# Mutating a nanobody against an activator of Hsp90 ATPase-like protein

A tryptophan sits in a loop of this actinomycete activator of Hsp90 ATPase-like protein, offering a broad aromatic surface beside strands rich in charged residues. A nanobody against that site was mutated one variant at a time, each compared with the best design so far, called the parent. All structures and effects on binding were computed predictions, and none was measured.

Target sequence: MSEVGRTQDVGYEVGVSKTFDATLDRVWQHLVSPAGFGTWVGAGARLPSGRGEQYQADDGTTGELRSLHTGDRIRATCRPPGWTHDTTIQLTVRPAAGDRTTVRLHQEWLADAHEREQQREHWRAVMARLEQDLSIPTTE

Starting nanobody: DVQLQASGGGSVQAGGSLRLSCVASQNLSSGYFMGWYRQVPGSQRERVALIKSGVARYAGSVEGRFTISRDNAKNSIYLQMNNLKPEDSAVYYCRADYDDDYWGQGTQVTVSS

Modelled complex:
């Protein structure tokens, strides 16, 4: 049972994770590619080139890159479409047994339990789409 | 990149007050959340108070007793801690919404009964 996402007096957070049957390098390269970034952030969005630079997805999701550590983690703000406030998301990759990779997404500064549950379901769906992406053989 | 330095801890009797300070090495916009966490040895760090764009949020155990504030001109946040209780004893850390691994050094708060 995850402690992340329970009602906390300070604020609401959510965390989801999934272990992928793909190497860390392959998972990372997908996550930062236009196709992969579009999958987890929103179609049409591209990873900004530097800290403080903004991204925008076709559905109106917006955000700003806060930090990027190649092969490790990406931290950015995320304002989903129709929301009146930003949140902060962080996506982390870690090696797992059998040449697999665990990806964790953590989101902070949610306003209430409704936003938290909505985002939990959203990120779980994102993880399923990433799995579909990574099950396709690479042509590189 | 951003360094954080927390200070202001000490020993105090229950019912007393302390004011913690945290200075960032560079000016972060108010859109970065910043905050205070605390940790008792052997436990996970817990969130105490967060502030972003003038909006503050508190753990229920400290609400009404602690006040977080931010002074952008001094690149600082503060935690005013009133009516302290022995269960508030911990190492207090400050954090900025910049990088998950970027914690200031902690400052010890000890509340005796």
């Amino acid at each position: 049972m995850s402690e992340v996402g329970r009602t906390q007096d300070v604020g609401y957070e959510v965390g989801v994770s999934k272990t992928f049957d793909a190497t860390l390098d392959r998972v990372w390269q997908h996550l930062v590619s236009p196709a992969g970034f579009g999958t987890w952030v929103g179609a049409g969005a591209r990873l900004p080139s530097g800290r403080g630079e903004q991204y925008q997805a076709d559905d109106g999701t917006t955000g700003e890159l806060r930090s990027l550590h190649t092969g490790d983690r990406i931290r950015a703000t995320c304002r989903p479409p129709g929301w009146t406030h930003d949140t902060t998301i962080q996506l982390t990759v870690r090696p797992a047994a059998g040449d697999r990779t665990t990806v964790r997404l953590h989101q902070e500064w949610l306003a209430d339990a409704h936003e938290r549950e909505q985002q939990r379901e959203h990120w779980r769906a994102v993880m399923a789409r990433l799995e579909q992406d990574l099950s396709i053989p690479t042509t590189e | 990149d951003v360094q954080l330095q927390a200070s202001g801890g000490g020993s105090v009797q229950a019912g007393g007050s302390l004011r913690l300070s945290c200075v960032a090495s560079q000016n972060l916009s108010s859109g970065y959340f910043m905050g205070w966490y605390r940790q008792v040895p052997g436990s996970q760090r817990e969130r105490v108070a967060l502030i972003k764009s003038g909006v503050a949020r508190y753990a229920g155990s400290v609400e009404g007793r602690f006040t977080i504030s931010r002074d952008n001109a001094k690149n600082s946040i503060y935690l005013q801690m009133n009516n302290l209780k022995p269960e508030d004893s911990a190492v207090y850390y400050c954090r900025a919404d910049y990088d998950d691994d970027y914690w200031g050094q902690g400052t010890q708060v000890t509340v005796s009964s």

Numbering runs sequentially along each chain, without an antibody scheme. Initially, binder F33, L50, K52 and R57 surrounded that tryptophan, target W109. In CDR3, binder R95 paired with target E108, and binder D97 with target R66 and R75.

## K52N + R57K

Both CDR2 residues lay against target W109. K52 also hydrogen-bonded to the target backbone at D86, while R57 bonded to it at L110 and touched target V10. Once both were mutated, the predicted interaction was strengthened, and this variant became the parent.

N52 had no steady contact and K57 only grazed the target. The pose shifted, however, giving hydrogen bonds from binder G31 to target R66 and from binder D97 to target W109. The gain may have come from this reseating.

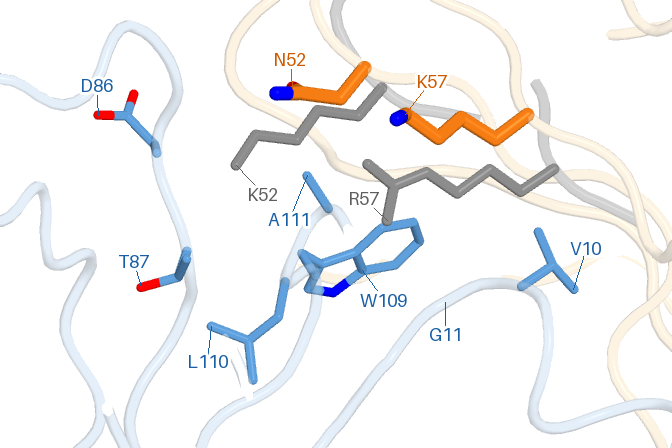
K52N + R57K near target V10, D86 and W109, with old side chains gray, new ones orange and target residues blue. The close-ups each come from a single predicted structure, whose polar contacts are dashed; a bond that most other predictions lack is treated as absent in the text.

## R95K + D97N + D101Q

R95 formed a salt bridge with target E108, and both aspartates with target R75. Built from the parent, this variant was predicted to be a far weaker binder. No reliable pose emerged. Removing both negative charges beside R75 was a plausible cause, although R95K may have contributed.

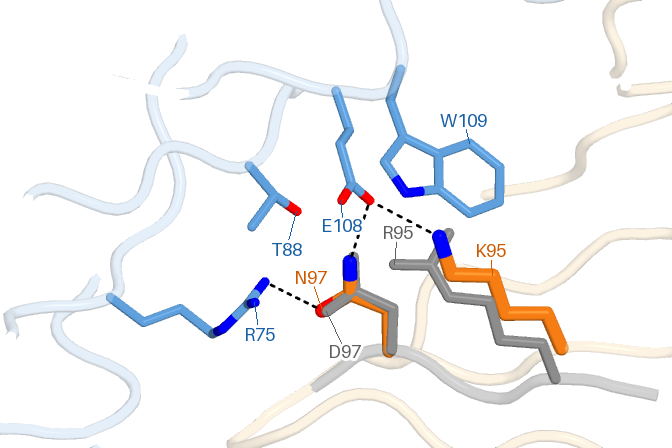
R95K and D97N near target R75, T88, E108 and W109.

## A59I

A59 brushed target D9 and V10. The computed effect of isoleucine was unfavorable. It settled against target Q8 and V10, but binder R47 and G60 lost contacts with the same loop, suggesting that added bulk displaced its neighbors.

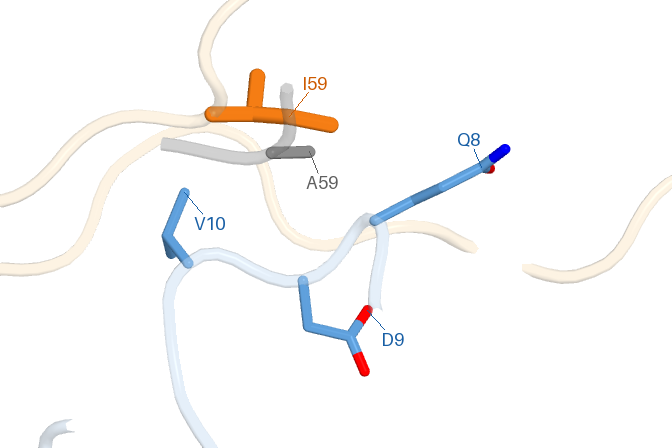
A59I near target Q8, D9 and V10.

## I51R + D97S + D100Q

Binder I51 had no steady contact, D97 paired with target R75, and D100 skimmed target R73 and R75. After these mutations, predicted affinity was lower. The new arginine hardly reached target W109, and Q100 stayed peripheral. S97 offered R75 a hydrogen bond in place of a salt bridge, probably a poor trade.

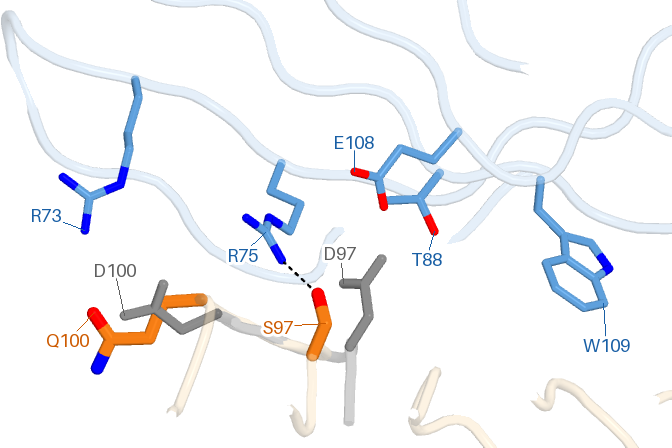
D97S and D100Q near target R73, R75 and T88.

## K57T + D97Y

K57 lightly touched target V10 and A111, while D97 engaged target R75 and W109. This pair pushed predicted binding sharply downward and left no dependable pose. A bulky, neutral tyrosine likely fitted the aspartate's polar niche badly, though its effect was not separated from K57T.

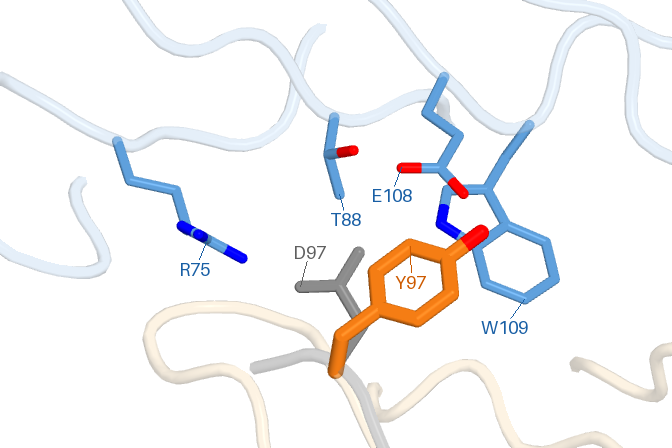
D97Y, laid onto the parent's pose, near target R75, T88 and W109.

## D101N

D101 made the other salt bridge to target R75. With asparagine here, the binder was expected to grip about as well, and the parent was retained. N101 still hydrogen-bonded to R75, so charge at this position appeared dispensable while D97 remained.

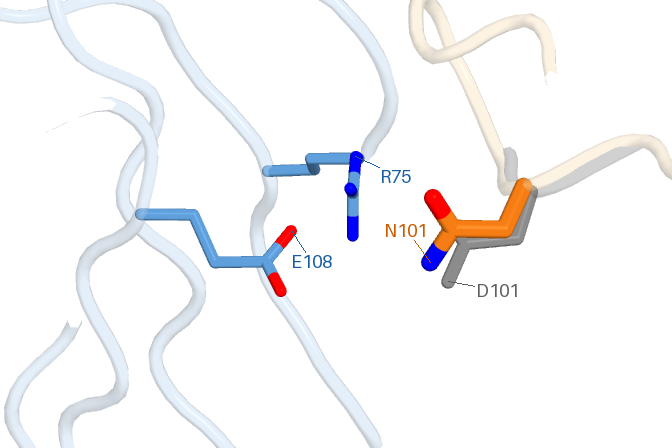
D101N near target R75 and E108.

## G31F + Y98L + D100S

The G31 backbone bonded to target R66, Y98 rested on R66 and hydrogen-bonded to target E64, and D100 grazed target R73 and R75. Once all three changed, the modelled interaction was severely undermined, with no trustworthy pose. Leucine lacks tyrosine's hydroxyl and flat ring, and phenylalanine may have crowded R66.

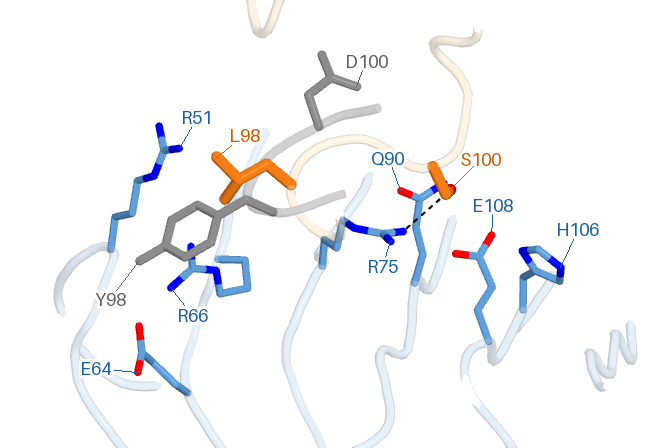
Y98L and D100S near target E64, R66 and R75.

## Y58W

Y58 only skimmed target V10. The tryptophan variant was predicted to be weaker than its parent. The larger ring made faint contact with target D9 and V10, which did not explain the decline.

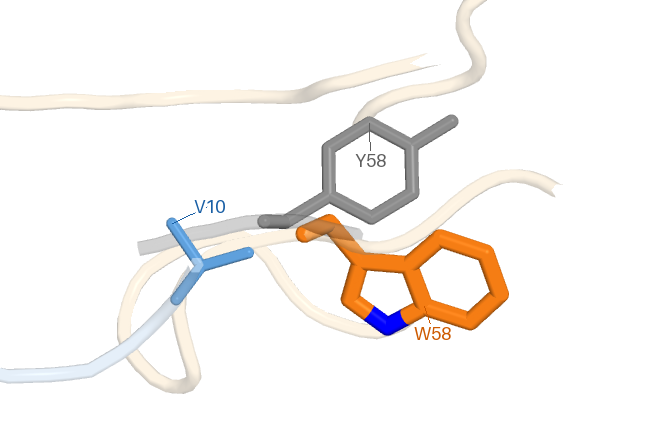
Y58W near target V10.

## L50I + Y98Q

L50 lay against target V10 and W109, and Y98 engaged target E64 and R66. The computed effect was strongly unfavorable, and the complex could not be placed reliably. Losing the ring against R66 was again a suspect, but the branched isoleucine could also have mattered.

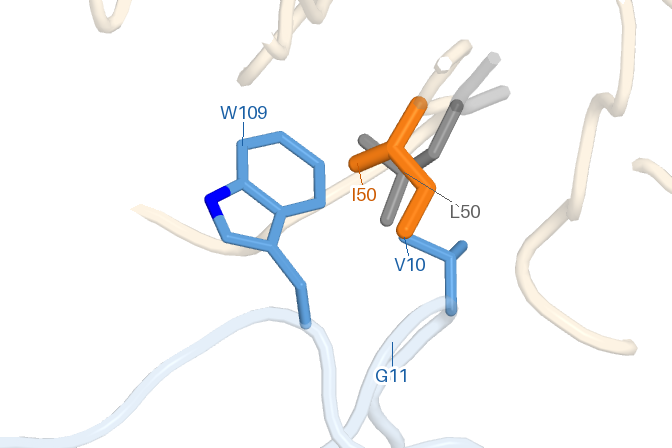
L50I near target V10, G11 and W109.

## S30D + G31S + A56T

Of these three, only G31 had a steady contact, its backbone bond to target R66. After the mutations, predicted affinity was lower. S31 merely brushed R66, and the other two remained out of contact. The pose shifted, and binder R47 lost its bonds to target G11 and E13, so altered seating may have been responsible.

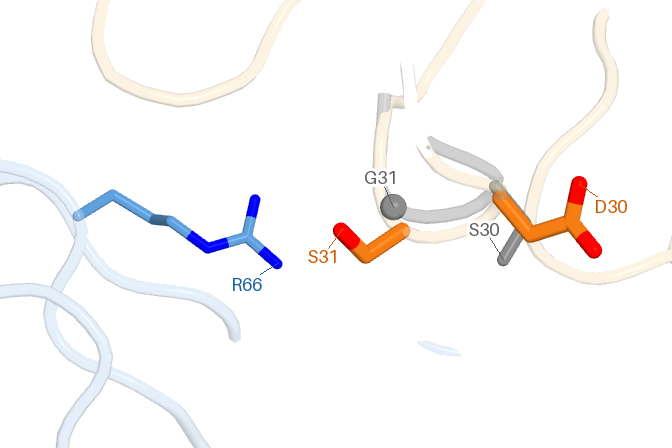
S30D and G31S near target R66.

## M34L + L50G + D101N

M34 grazed target W109, L50 leaned on target V10 and W109, and D101 paired with target R75. This combination pushed predicted binding upward and became the parent.

L34 and G50 hardly touched W109, but binder R47 and N52 now lay against it, and N52 bonded to the target backbone at D86. R47 gave up its salt bridge to target E13. Removing the leucine side chain perhaps let its neighbors close around the tryptophan. D101N alone had been neutral, but the other two mutations were never separated.

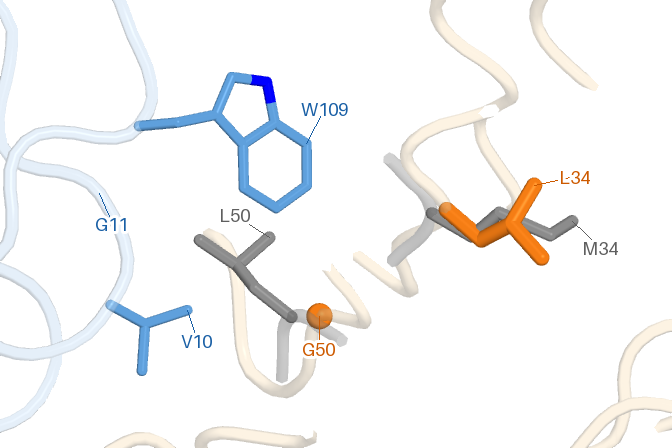
M34L and L50G near target V10, G11 and W109.

## G31Y

The G31 backbone still bonded to target R66. With tyrosine here, the binder was expected to grip far worse. Y31 found no steady contact, and binder Y98 lost hydrogen bonds to target E64 and R75. Glycine's small size or backbone freedom probably helped seat both loops, consistent with the earlier phenylalanine and serine variants.

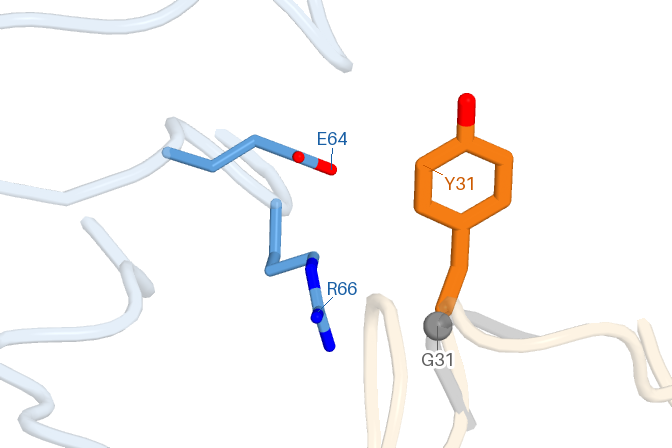
G31Y near target E64 and R66.

## N52R

N52 bonded to the target backbone at D86 and touched target W109. Once arginine replaced it, the predicted interaction was greatly weakened. R52 lay against D86 without forming a salt bridge, and binder S53, D97 and Y98 lost hydrogen bonds. A long side chain seemed to suit this spot poorly, even with an opposite charge nearby.

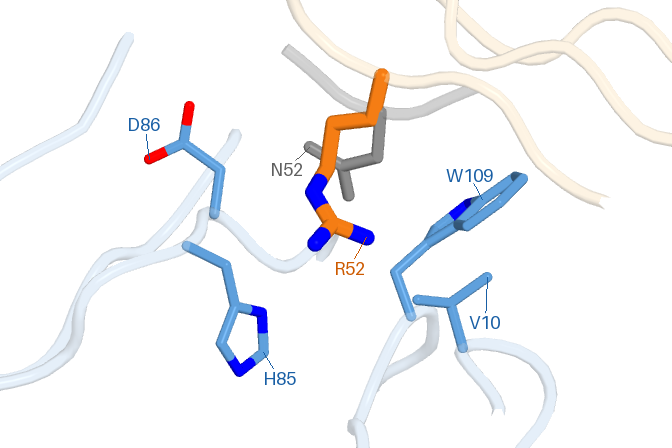
N52R near target H85, D86 and W109.

## F33H + L34K

F33 covered target D86, T87 and W109, while L34 just reached W109. This variant was modelled as a far weaker binder, with no credible pose. Position 34 usually points into a nanobody's core, where lysine could be disruptive, but the histidine was not tested alone.

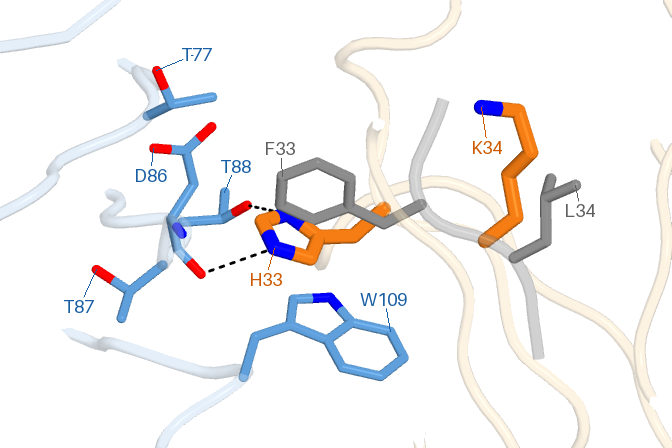
F33H + L34K near target D86, T87 and W109.

## Y58I

Y58 had only slight contact with target V10. Isoleucine had essentially no computed effect, and the parent stayed. I58 touched V10 just as lightly, so the ring appeared unnecessary, even though binder D99 lost a salt bridge to target R51.

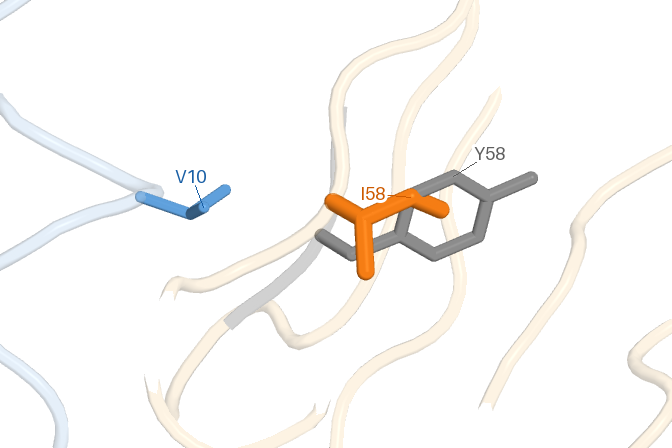
Y58I near target V10.

## D97T

D97 paired with target R75 and hydrogen-bonded to target T88 and W109. After this mutation, predicted affinity was lower. Threonine only grazed R75 and T88, and binder Y98 and N101 also lost their bonds to R75. This single change suggested that the carboxylate organized the surrounding polar network.

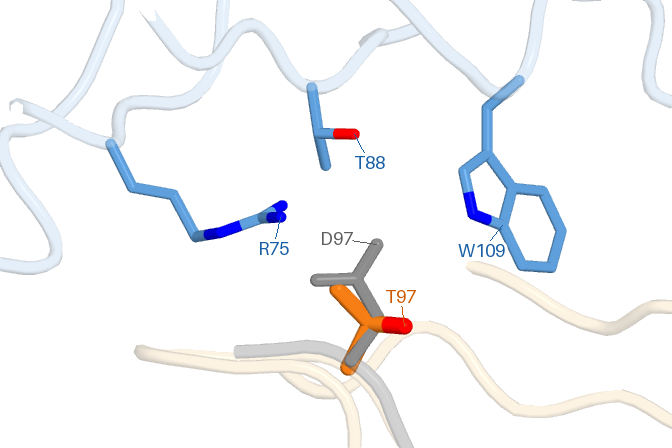
D97T near target R75, T88 and W109.

## F33K

F33 rested on target D86, T87 and W109. Lysine pushed predicted binding sharply upward, making this variant the parent.

K33 kept all three contacts and added a salt bridge to D86, despite the nearby positive charge of target R66. Binder K57 also gained a bond to the target backbone at A111. Lysine probably served two purposes, with its hydrocarbon stem supplying packing and its tip pairing with the acid.

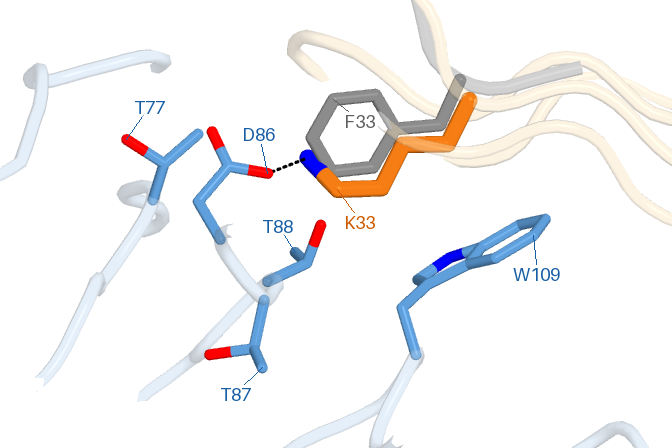
F33K near target D86, T87 and W109.

## K33F + K57I

K33 paired with target D86 and touched T87 and W109, while K57 bonded to the target backbone at A111. With both replaced, the binder was expected to grip far worse. Phenylalanine kept the packing without the salt bridge, and I57 had no steady contact. This agreed with the preceding result, though the share due to K57I was unknown.

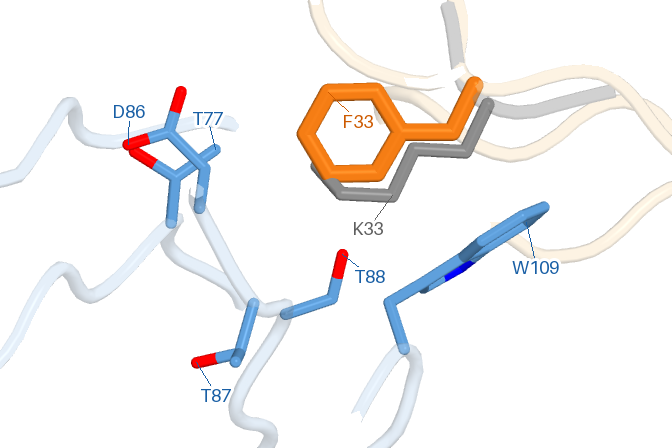
K33F near target D86, T87 and W109.

## What the predictions favor

The best design overall was the F33K variant, carrying F33K + M34L + L50G + K52N + R57K + D101N. It had a confidently modelled interface and was predicted to bind far better than the starting nanobody.

Final sequence: DVQLQASGGGSVQAGGSLRLSCVASQNLSSGYKLGWYRQVPGSQRERVAGINSGVAKYAGSVEGRFTISRDNAKNSIYLQMNNLKPEDSAVYYCRADYDDNYWGQGTQVTVSS

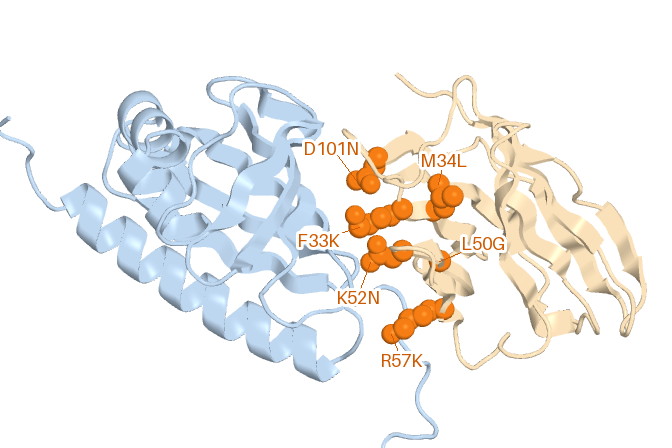
The final complex, with the target pale blue, the binder pale orange and side chains that differ from the start shown as orange spheres.

The predictions favored a binder that surrounded target W109 while matching the charges beside it. The clearest preferences were lysine at binder position 33, reaching target D86, and aspartate at 97, linking target R75, T88 and W109. Compact N52 and framework R47 also enclosed the tryptophan, with glycine accommodated at 50.

The favored design kept binder R95 opposite target E108, Y98 against target E64 and R66, and K57 at the target's A111 backbone, although these positions were only mutated in combinations. Binder position 101 accepted aspartate or asparagine, and 58 accepted tyrosine or isoleucine.

The changes to avoid, by these predictions, were replacing binder G31, neutralizing D97, putting arginine at 52, and adding bulk at 58 or 59 beside the target's V10 loop.